# Designing a Minibinder for the ATP-Binding Protein CbiO

The target is the cobalt import ATP-binding protein CbiO from Enterobacteriaceae; the sequence shown may be only one domain of it. The binder is a minibinder of 71 residues. Every structure and outcome here is computed, with binding effects judged in silico by how a model rates the interface, and none is measured. Whether any design really binds is unknown.

Target sequence: MAEDEIARRIDDALTLVDAQHFRRQPIQCLSHGQKKRVAIAGALVLRARYLLLDEPTAGLDPSGRTQMIDIIKRIVAQGNHVVISSHDIDLIYEVSDTVYVLRRGEVLAEGTPGEVFAQRELIEQAGLSQPWLVKLHAELGLPLCKTEAEFFRRMREKGTV

Starting design: LKNPEKQIKELAKKNPKAASIAKKIVDRIEASEKPRDLIIFAGEYDIDDETISLVLDTFKKMGFEGLFSDQ

Predicted complex (target, then binder):
């Protein structure tokens, strides 16, 4: 019936954002990161296919930041369009398909995270730092990887083992 | 998306640079074969925050569900 369908959508949305454990708690009992996850779940229940996240990791501790990154990946995997405004370099490098670097209202660079963040001087003009994985590639000629795990896996395949 | 050409045209009256950014992103979304995440990145420079806010507001008028903007 229709009420069963609504309940499933709520359950699915809460599960996607890892919020099923506190669905019945008062909002004042939730941390900042828990509140953000509930807000995302609400948007998903409404069947939003175009999401706009403004500074999604701002104010989160390291574990909350990791959870937000994972949630963003799941949202994209479900076929949603996600536009993110952020200056969190590690977030952008890890989750984005396309990056636009802005300075004074103009696009300094656009492209994949690897292409954009390899342009050291442009990144510094925007007041940003290169991700360490990009520095390894740019300074040492090592493989350009999206994650630390991928980097170590590739190094083992080409290393002394 | 809801009337993206109209919304970009109205934005251009206020801020042509923001309209150019919005158009680039909309064109990429509409050309994409897959739903993909697109990242608007602004450095830690305060001047870019205003331009980004105008772009984000315009996307909300196009039907994007905006989150965390008042945090």
């Amino acid at each position: 019936m229709a009420e069963d369908e609504i309940a499933r959508r709520i359950d699915d949305a809460l599960t996607l954002v890892d919020a099923q454990h506190f669905r019945r708690q008062p909002i004042q009992c939730l941390s900042h990161g828990q509140k953000k996850r509930v807000a995302i779940a609400g948007a998903l229940v409404l069947r939003a296919r175009y999401l706009l996240l403004d500074e999604p990791t701002a104010g989160l501790d390291p574990s909350g930041r990791t959870q937000m990154i994972d949630i963003i990946k799941r949202i994209v995997a479900q076929g949603n369009h996600v536009v993110i405004s952020s200056h969190d370099i590690d977030l952008i490098y890890e989750v984005s398909d396309t990056v636009y670097v802005l300075r004074r209202g103009e696009v300094l660079a656009e492209g994949t995270p690897g292409e954009v963040f390899a342009q050291r001087e442009l990144i510094e003009q925007a007041g940003l730092s290169q991700p360490w994985l990009v520095k390894l590639h740019a300074e040492l000629g090592l493989p350009l990887c999206k994650t630390e795990a991928e980097f170590f896996r590739r190094m083992r395949e080409k290393g002394t083992v | 998306l809801k009337n993206p050409e109209k919304q970009i045209k109205e934005l251009a009256k206020k801020n042509p640079k923001a309209a150019s950014i919005a158009k680039k992103i909309v064109d990429r979304i509409e050309a994409s074969e897959k739903p993909r995440d697109l990242i608007i990145f602004a450095g830690e420079y305060d001047i870019d925050d205003e331009t980004i806010s105008l772009v984000l507001d315009t996307f909300k008028k196009m039907g994007f569900e905006g989150l965390f903007s008042d945090q």

In the modelled complex, the binder's strand 1 (around residues 36–41) lies among the target strands that carry Ile84 and Tyr100. On one side, binder helix 2 sets Ile21 on target Leu102 and Ile25 on target Tyr100, while its Lys17 and Lys24 form salt bridges with target Glu106 and Glu110. Binder helix 3 brings Asp48 to the backbone of target Arg104 and Gly105, and Ile52 to target Leu102. The binder's C-terminal loop, with Phe64, Glu65, Leu67 and Phe68, runs beside target residues 50–54.

Each design below alters the running best. Its substitutions are carried forward only if the new design is predicted to be better.

## 1. Lys17→Glu + Leu38→Thr + Phe59→Tyr + Glu65→Ala

Does Lys17→Glu + Leu38→Thr + Phe59→Tyr + Glu65→Ala favour predicted binding or disfavour it?

Result: Disfavours it, by a large predicted margin; the starting design remains the running best. Lys17, in helix 2, pairs with target Glu106 and hydrogen-bonds to the backbone of target Arg104. Leu38, in strand 1, only grazes the target. Phe59, in helix 3, rests on target Leu52 and Val83, and Glu65, in the C-terminal loop, pairs through its backbone with target Tyr50 and Leu52. None of the replacements is placed reliably, so their contacts can't be read. Glu17 would probably repel target Glu106, but four substitutions came together and the blame can't be divided.

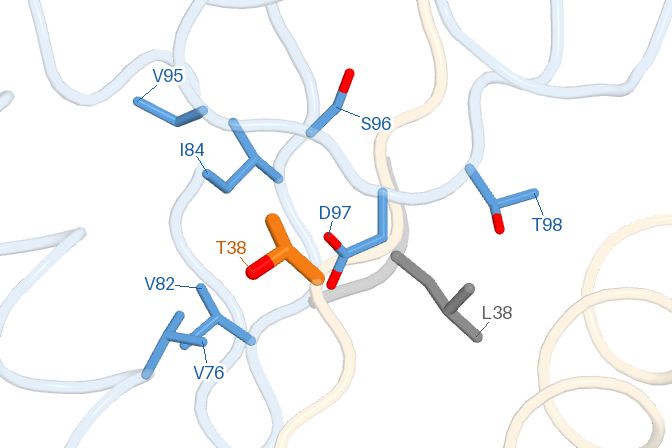
Close-up of Leu38→Thr, with the old side chain gray, the new one orange and target residues Val76, Val82, Ile84, Val95, Ser96, Asp97 and Thr98 blue. Throughout, dashed lines are the polar contacts of just the one model drawn; a bond that most other predictions lack is treated as absent in the text.

## 2. Ile25→Trp + Tyr45→Trp

Consider Ile25→Trp + Tyr45→Trp. Does it raise, lower, or preserve predicted binding to the target?

Result: Lowers it, with a large predicted loss; the running best stands. Ile25, in helix 2, sits against target Tyr100. Tyr45, at the start of helix 3, has no lasting contact with the target. The model can't settle either tryptophan into a dependable position. Tryptophan is much bulkier than isoleucine, so crowding at position 25 is a reasonable inference, though the pair doesn't show which substitution does the damage.

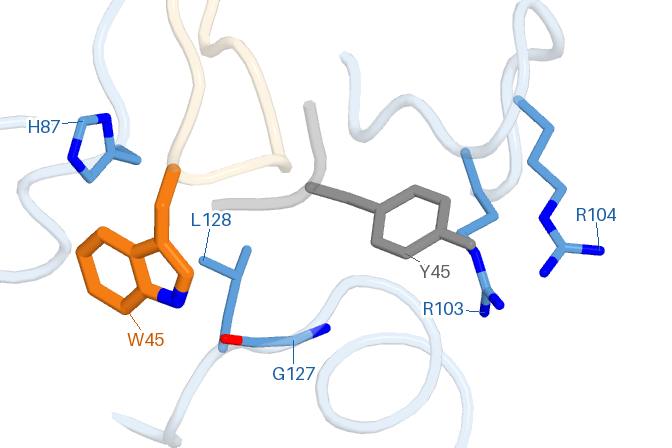
Close-up of Tyr45→Trp, the variant laid onto the earlier design's pose, with target residues His87, Arg103, Arg104, Gly127 and Leu128.

## 3. Leu67→Ile

Before I put Leu67→Ile on the order sheet, tell me: is it predicted to hurt binding to the target?

Result: No, it's essentially neutral by prediction, and it isn't carried forward. Leu67 lies in the C-terminal loop, touching target Ala39, Ile40 and Leu53 while its backbone pairs with target Leu52 and Asp54. Ile67 keeps that pairing, along with Ile40 and Leu53, and exchanges Ala39 for target Lys36. The two side chains are equal in size and equally greasy, which probably explains the even result.

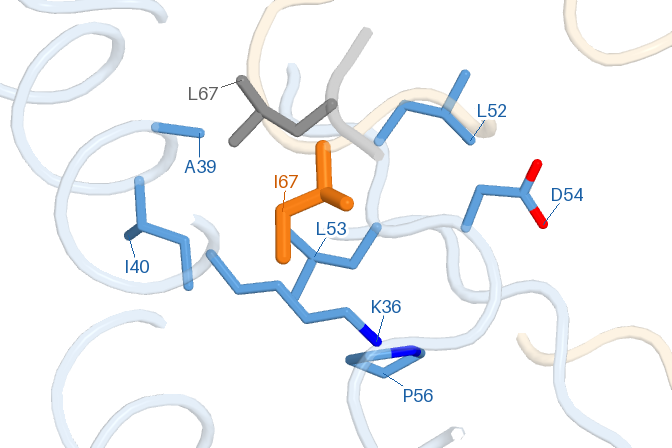
Close-up of Leu67→Ile, with target residues Lys36, Ala39, Ile40, Leu52, Leu53, Asp54 and Pro56.

## 4. Leu1→Met + Leu38→Val

Is predicted binding better after Leu1→Met + Leu38→Val, or not?

Result: Better, yes, by a plain predicted margin; both substitutions carry forward into a new running best. At the binder's first residue, Met1 stays on target Tyr50 just as Leu1 did. In strand 1, Leu38 only skims target Val82, Ile84 and Thr98, whereas Val38 sits on target Val95 and Ser96 and pairs through its backbone with target Asp97 and Thr98. The smaller valine may let the strand settle closer, but the two substitutions weren't separated.

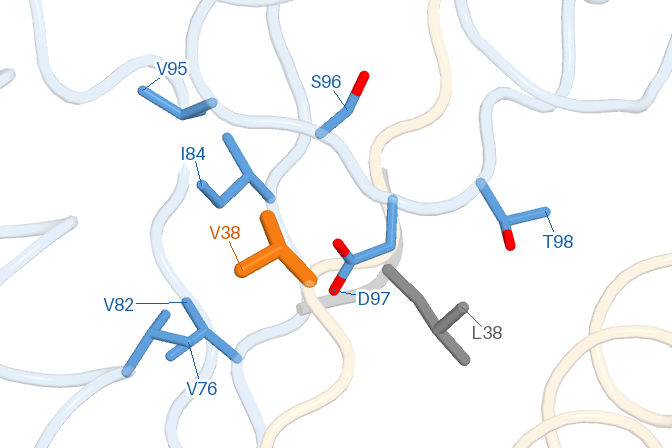
Close-up of Leu38→Val, with target residues Val76, Val82, Ile84, Val95, Ser96, Asp97 and Thr98.

## 5. Ile52→Glu

Is Ile52→Glu a gain-of-affinity substitution, by prediction?

Result: No, it reduces predicted affinity, plainly though not drastically, and the running best is kept. Ile52, in the middle of helix 3, rests on target Leu102. Glu52 gives up that contact for a hydrogen bond to target Ser85. Nearby, binder Lys17 and Asp48 both lose their hydrogen bonds to the backbone of target Arg104. The likely reason is that a charged side chain suits a greasy spot poorly, and one new polar bond doesn't make up for it.

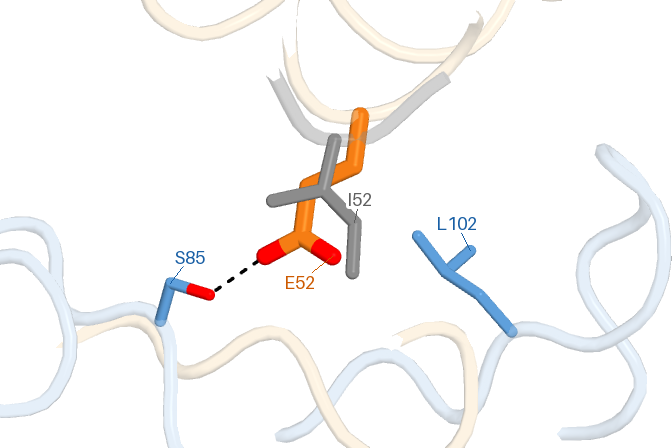
Close-up of Ile52→Glu, with target residues Ser85 and Leu102.

## 6. Lys24→Glu + Val38→Ala + Phe41→Met + Glu65→Gln

Could you give me your best estimate of whether Lys24→Glu + Val38→Ala + Phe41→Met + Glu65→Gln strengthens, weakens or preserves predicted binding to the target?

Result: Weakens, by this estimate, and by a large predicted margin; nothing carries forward. In helix 2, Lys24 forms a salt bridge with target Glu110, and Glu24 puts a like charge there instead. In strand 1, Ala38 keeps its backbone bonds but loses target Val95 and Ser96, while Met41 loses target Tyr100 and Leu102. Gln65, in the C-terminal loop, keeps its backbone pairing. Charge repulsion at position 24 is a likely contributor, but no substitution was tested alone.

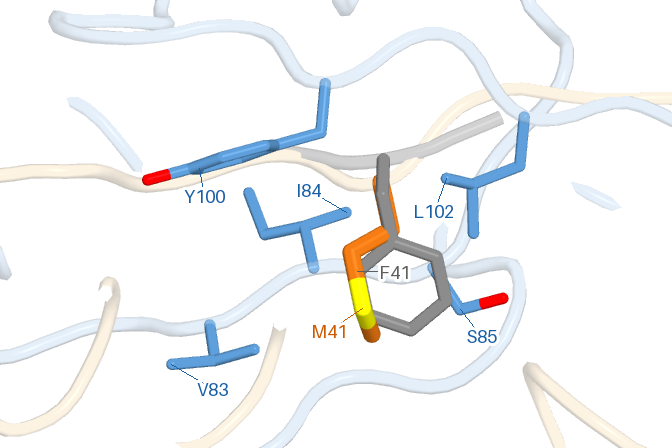
Close-up of Phe41→Met, with target residues Val83, Ile84, Ser85, Tyr100 and Leu102.

## 7. Ile39→Ala

Does Ile39→Ala favour predicted binding or disfavour it?

Result: Neither, it seems; the prediction is about level and the running best stays. Ile39, in strand 1, pairs through its backbone with target Val82 and Ile84 and touches target Tyr100. Ala39 pairs with target Thr98 and Tyr100 instead, and its small side chain reaches target Ile92. Since one set of backbone bonds replaces another, the strand may be able to absorb the loss of side-chain bulk.

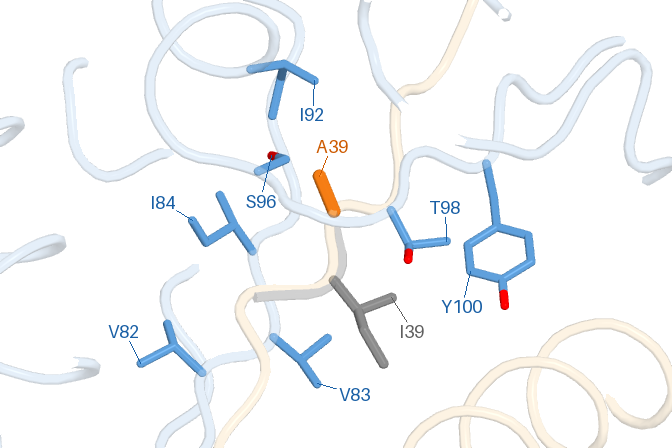
Close-up of Ile39→Ala, with target residues Val82, Val83, Ile84, Ile92, Ser96, Thr98 and Tyr100.

## 8. Gly43→Leu + Glu44→Pro

Consider Gly43→Leu + Glu44→Pro. Does it raise, lower, or preserve predicted binding to the target?

Result: Lowers it, by a plain predicted margin, so the running best is unchanged. Both residues sit in the turn between strand 1 and helix 3. Leu43 keeps Gly43's backbone bond to target His87 and adds contacts with target Ser85, His87 and Leu102. Pro44 gives up Glu44's salt bridge with target Arg103 and touches target Ala126. Meanwhile, helix 2 loses some of its hold: Lys17 leaves target Gly105 and Lys24 leaves target Val107. With gains and losses on both sides, the contacts don't settle the cause.

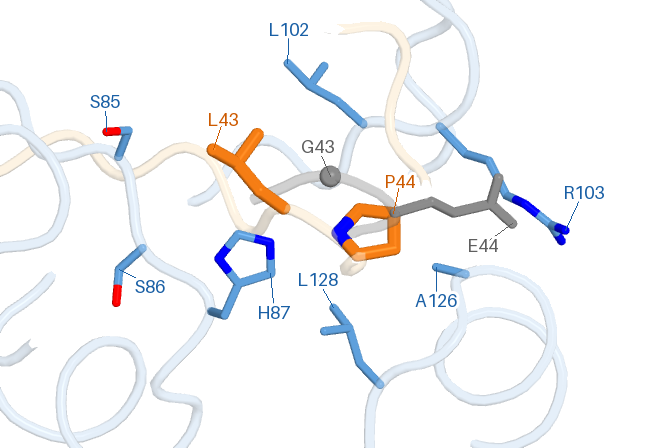
Close-up of Gly43→Leu and Glu44→Pro, with target residues Ser85, Ser86, His87, Leu102, Arg103, Ala126 and Leu128.

## 9. Phe41→Thr

Before I put Phe41→Thr on the order sheet, tell me: is it predicted to hurt binding to the target?

Result: No, it's predicted to be essentially neutral, and Phe41 stays in the running best. At the end of strand 1, Phe41 pairs through its backbone with target Ile84 and Ser86 and lies on target Tyr100 and Leu102. Thr41 shifts the backbone pairing to Tyr100 and Leu102, touches target Ile92 and Val101, and hydrogen-bonds through its side chain to the backbone of target Ser86. That polar bond may offset the lost aromatic surface here.

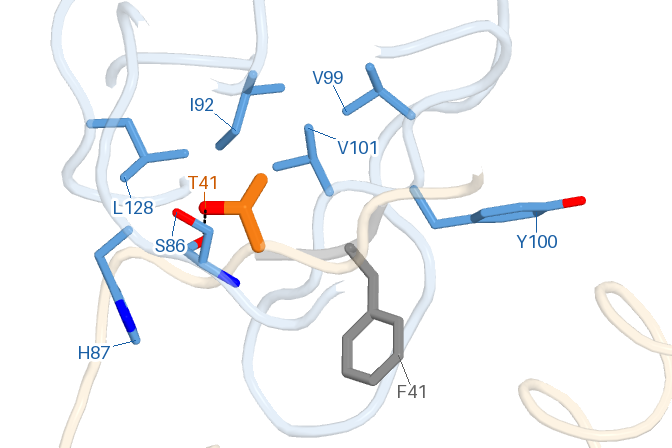
Close-up of Phe41→Thr, with target residues Ser86, His87, Ile92, Val99, Tyr100, Val101 and Leu128.

## 10. Ile25→Val

Is predicted binding better after Ile25→Val, or not?

Result: Not better; unchanged, as far as the prediction can tell, so Ile25 remains. In helix 2, isoleucine and valine both rest on target Tyr100, and no other contact changes. Valine is slightly smaller but just as greasy, which probably explains why the swap makes so little difference.

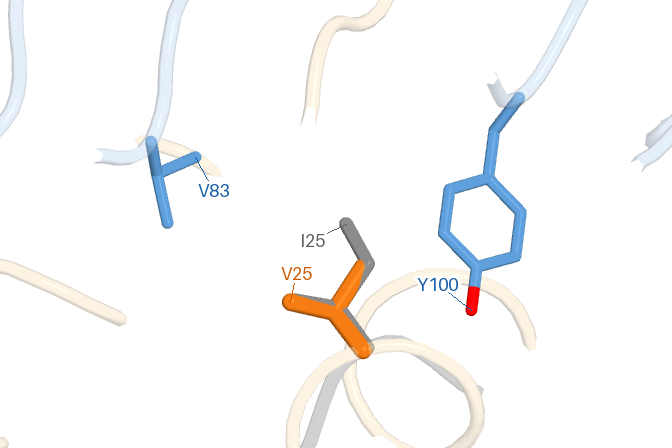
Close-up of Ile25→Val, with target residues Val83 and Tyr100.

## 11. Ile21→Val + Arg36→Thr + Asp37→Val + Ser69→Asn

Is Ile21→Val + Arg36→Thr + Asp37→Val + Ser69→Asn a gain-of-affinity design, by prediction?

Result: Yes, predicted affinity improves by a plain margin, and all four carry forward into a new running best. In strand 1, Asp37 sits close to target Asp97, an unfavourable meeting of like charges. Val37 instead touches target Val76, Ile84, Val95 and Ser96, and its backbone pairs with Asp97 and Thr98. Next to it, Thr36 hydrogen-bonds to Asp97 and pairs with target Val82. Val21, in helix 2, stays on target Leu102, and Asn69, in the C-terminal loop, settles on target Asp54. Removing the charge clash probably helps, though the gain belongs to the group.

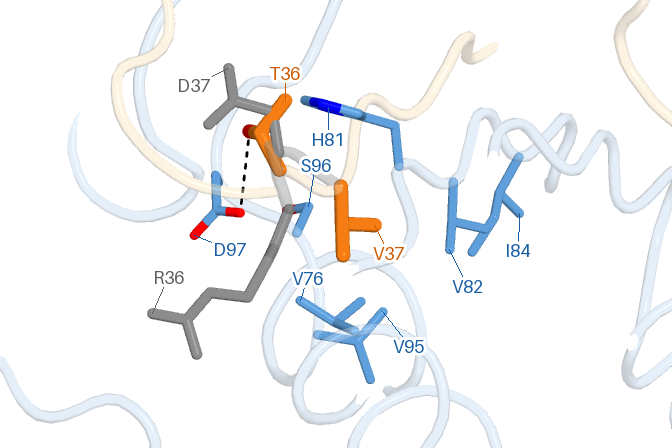
Close-up of Asp37→Val and Arg36→Thr, with target residues Val76, His81, Val82, Ile84, Val95, Ser96 and Asp97.

## 12. Phe41→Thr

Could you give me your best estimate of whether Phe41→Thr, now on the new running best, strengthens, weakens or preserves predicted binding to the target?

Result: Strengthens, by this estimate, with a plain predicted gain; Thr41 carries forward into a new running best. Phe41 now touches target His87, Ile89, Ile92, Val101 and Leu128, and already pairs with target Tyr100 and Leu102. Thr41 keeps that pairing, along with Ile92 and Val101, and adds its side-chain hydrogen bond to the backbone of target Ser86. The same substitution was neutral in design 9, so its value depends on its surroundings. Perhaps it pays here because the strand's pairing needn't shift.

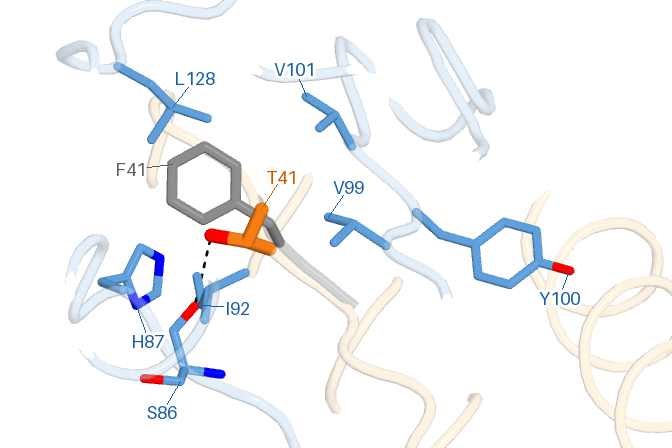
Close-up of Phe41→Thr, with target residues Ser86, His87, Ile92, Val99, Tyr100, Val101 and Leu128.

## 13. Glu44→Ala + Asp70→His

Does Glu44→Ala + Asp70→His favour predicted binding or disfavour it?

Result: Neither, it seems; the design is predicted to be about level and isn't carried forward. In the turn before helix 3, Ala44 loses the salt bridge that Glu44 makes with target Arg103. Near the C-terminus, Asp70 has no lasting contact, while His70 hydrogen-bonds to target Asp54. Neighbouring Tyr45 also gains target Gln125 and Ala126. One reading is that the Arg103 salt bridge contributes little, but the pair alone can't prove it.

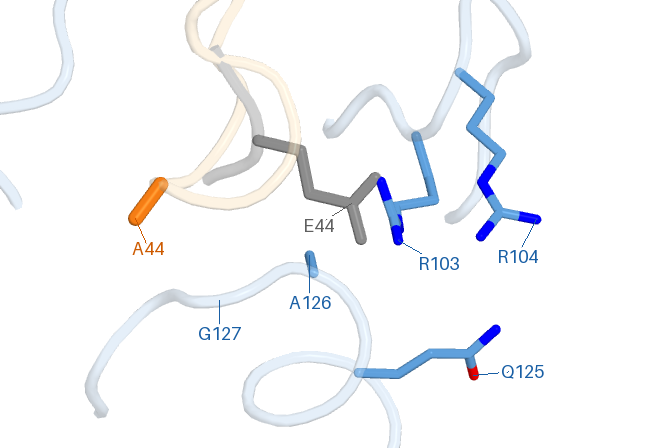
Close-up of Glu44→Ala, with target residues Arg103, Arg104, Gln125, Ala126 and Gly127.

## 14. Gly43→Ser + Tyr45→His + Ile47→Tyr + Phe64→Gln

Consider Gly43→Ser + Tyr45→His + Ile47→Tyr + Phe64→Gln. Does it raise, lower, or preserve predicted binding to the target?

Result: Lowers it, by a large predicted margin; the running best holds. In the C-terminal loop, Phe64 covers target Tyr50, Leu51, Leu52 and Val83, but Gln64 keeps only Tyr50. In helix 3, His45 loses Tyr45's contact with target His87, and Tyr47 moves from target Arg104 to His87. In the turn, Ser43 still bonds to target Ala126. Putting a polar side chain in Phe64's greasy site is a likely part of the cost, but the four weren't separated.

## 15. Asp70→His

Before I put Asp70→His on the order sheet, tell me: is it predicted to hurt binding to the target?

Result: No, it's essentially neutral by prediction, and Asp70 stays. Near the C-terminus, His70 rests on target Asp54 and hydrogen-bonds to it through both backbone and side chain, where Asp70 had no lasting contact. The contacts don't explain why these additions bring no gain. Read beside design 13, the result suggests that Glu44→Ala costs little as well.

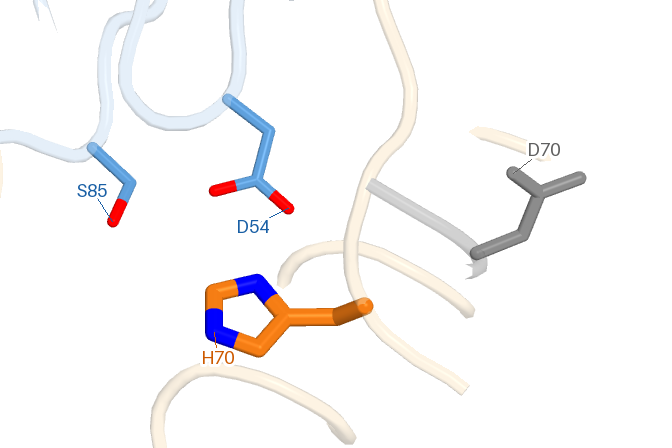
Close-up of Asp70→His, the old binder laid onto the new pose, with target residues Asp54 and Ser85.

## 16. Met1→Trp + Thr41→His

Is predicted binding better after Met1→Trp + Thr41→His, or not?

Result: Not. It's predicted to be far worse, and the running best is retained. Trp1 stays on target Tyr50, as Met1 did. In strand 1, His41 keeps the backbone pairing with target Tyr100 and Leu102 and the bond to Ser86's backbone, but exchanges target Val101 for His87 and Leu128. In the turn beyond, Ala42 loses target Leu102 and Gly43 loses its backbone bond with target Ala126. Most direct contacts survive, so they don't account for so large a drop.

## 17. Arg28→Tyr + Val37→Thr + Gly43→Trp + Tyr45→Gln

Is Arg28→Tyr + Val37→Thr + Gly43→Trp + Tyr45→Gln a gain-of-affinity design, by prediction?

Result: No, it reduces predicted affinity, by a plain margin, and nothing is carried forward. In helix 2, Arg28 forms a salt bridge with target Glu110 and a hydrogen bond to target Tyr100; Tyr28 keeps only the contact with target Thr98. In strand 1, Thr37 keeps the backbone bonds but loses target Val76 and Ile84. Trp43, in the turn, gains several contacts, including target Leu122 and Gln125, and Gln45 stays on target His87. Losing the positive charge opposite Glu110 may matter most, but this design can't isolate it.

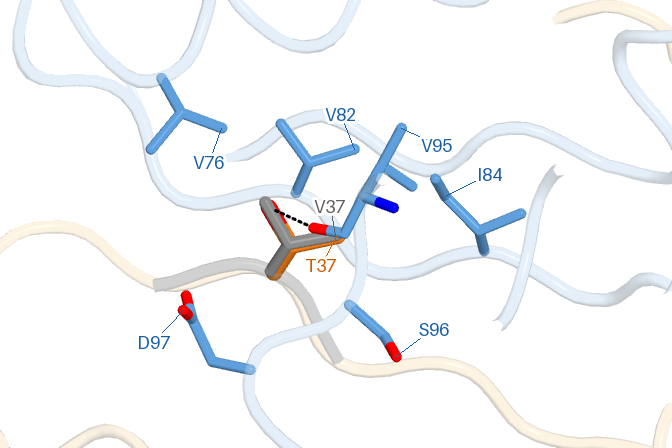
Close-up of Val37→Thr, with target residues Val76, Val82, Ile84, Val95, Ser96 and Asp97.

## 18. Ile25→Glu + Lys34→Arg + Asp48→Tyr + Phe64→Tyr

Could you give me your best estimate of whether Ile25→Glu + Lys34→Arg + Asp48→Tyr + Phe64→Tyr strengthens, weakens or preserves predicted binding to the target?

Result: Weakens, by this estimate, and by a large predicted margin; the running best stays. In helix 2, Glu25 only grazes target Tyr100, where Ile25 sat firmly. In helix 3, Asp48 hydrogen-bonds to the backbone of target Arg104 and Gly105, while Tyr48 finds no lasting contact. Arg34, in the loop before strand 1, gains a salt bridge with target Asp97, and Tyr64 keeps all of Phe64's contacts. The charge at 25 and the lost bonds at 48 are the likelier causes, though they aren't separated.

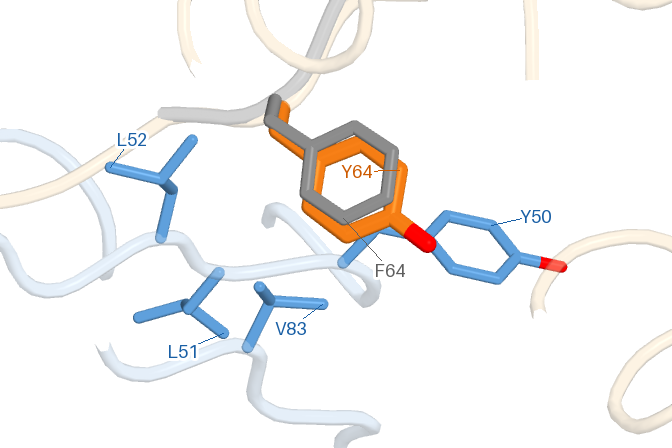
Close-up of Phe64→Tyr, with target residues Tyr50, Leu51, Leu52 and Val83.

## 19. Ile29→Arg + Leu67→Val

Does Ile29→Arg + Leu67→Val favour predicted binding or disfavour it?

Result: Disfavours it, by a large predicted margin, and the running best is unchanged. At the end of helix 2, Ile29 touches target Tyr50 and His81; Arg29 hydrogen-bonds to His81 but loses Tyr50. In the C-terminal loop, Val67 keeps its backbone pairing and target Leu53, while trading target Lys36 and Pro56 for Ala39 and Ile40. Placing a charge where a greasy side chain sat is the likelier problem, but the pair leaves that open.

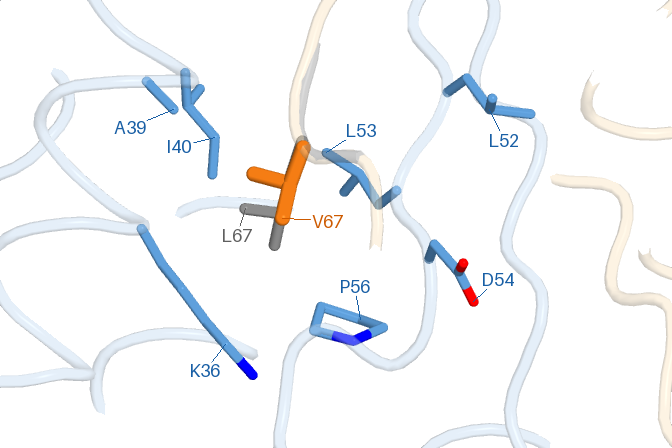
Close-up of Leu67→Val, with target residues Lys36, Ala39, Ile40, Leu52, Leu53, Asp54 and Pro56.

## The final design

The overall best is design 12, predicted to bind far better than the starting design. It carries Leu1→Met, Ile21→Val, Arg36→Thr, Asp37→Val, Leu38→Val, Phe41→Thr and Ser69→Asn.

Final design: MKNPEKQIKELAKKNPKAASVAKKIVDRIEASEKPTVVIITAGEYDIDDETISLVLDTFKKMGFEGLFNDQ

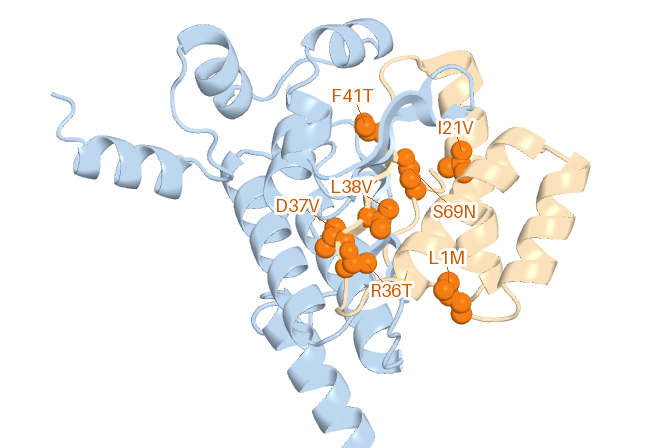
The whole final complex, with the target pale blue, the binder pale orange and the side chains that differ from the start shown as orange spheres.

## What this target wants from a binder

The predictions favor a binder strand that pairs by its backbone with the target strands around Val82–Ser86 and Asp97–Leu102. Along it, they favor Thr36, small greasy side chains at 37 and 38, and Thr41. Only Thr41 was tested alone, and it helped only once the other strand changes were in place. Position 39 tolerates alanine.

Helix 2 appears to need two kinds of side chain. Positive charge at 17, 24 and 28 faces target Glu106 and Glu110, while greasy residues at 21, 25 and 29 meet target Leu102, Tyr100, Tyr50 and His81. Valine serves as well as isoleucine at 25. The designs that broke these patterns all changed other positions too, so the support is suggestive.

In helix 3, Ile52 should stay greasy against target Leu102, the clearest single loss seen here. Asp48 looks worth keeping for its bonds to the backbone of target Arg104 and Gly105. In the C-terminal loop, a large aromatic at 64 and leucine or isoleucine at 67 suit the greasy stretch near target Leu52 and Leu53.

What to avoid, then, is negative charge facing target Asp97, Glu106 or Glu110, and charged side chains in greasy sites. Contact count is a poor guide by itself: new contacts at 70 brought no predicted gain, and designs that added them at 43 were predicted to be worse.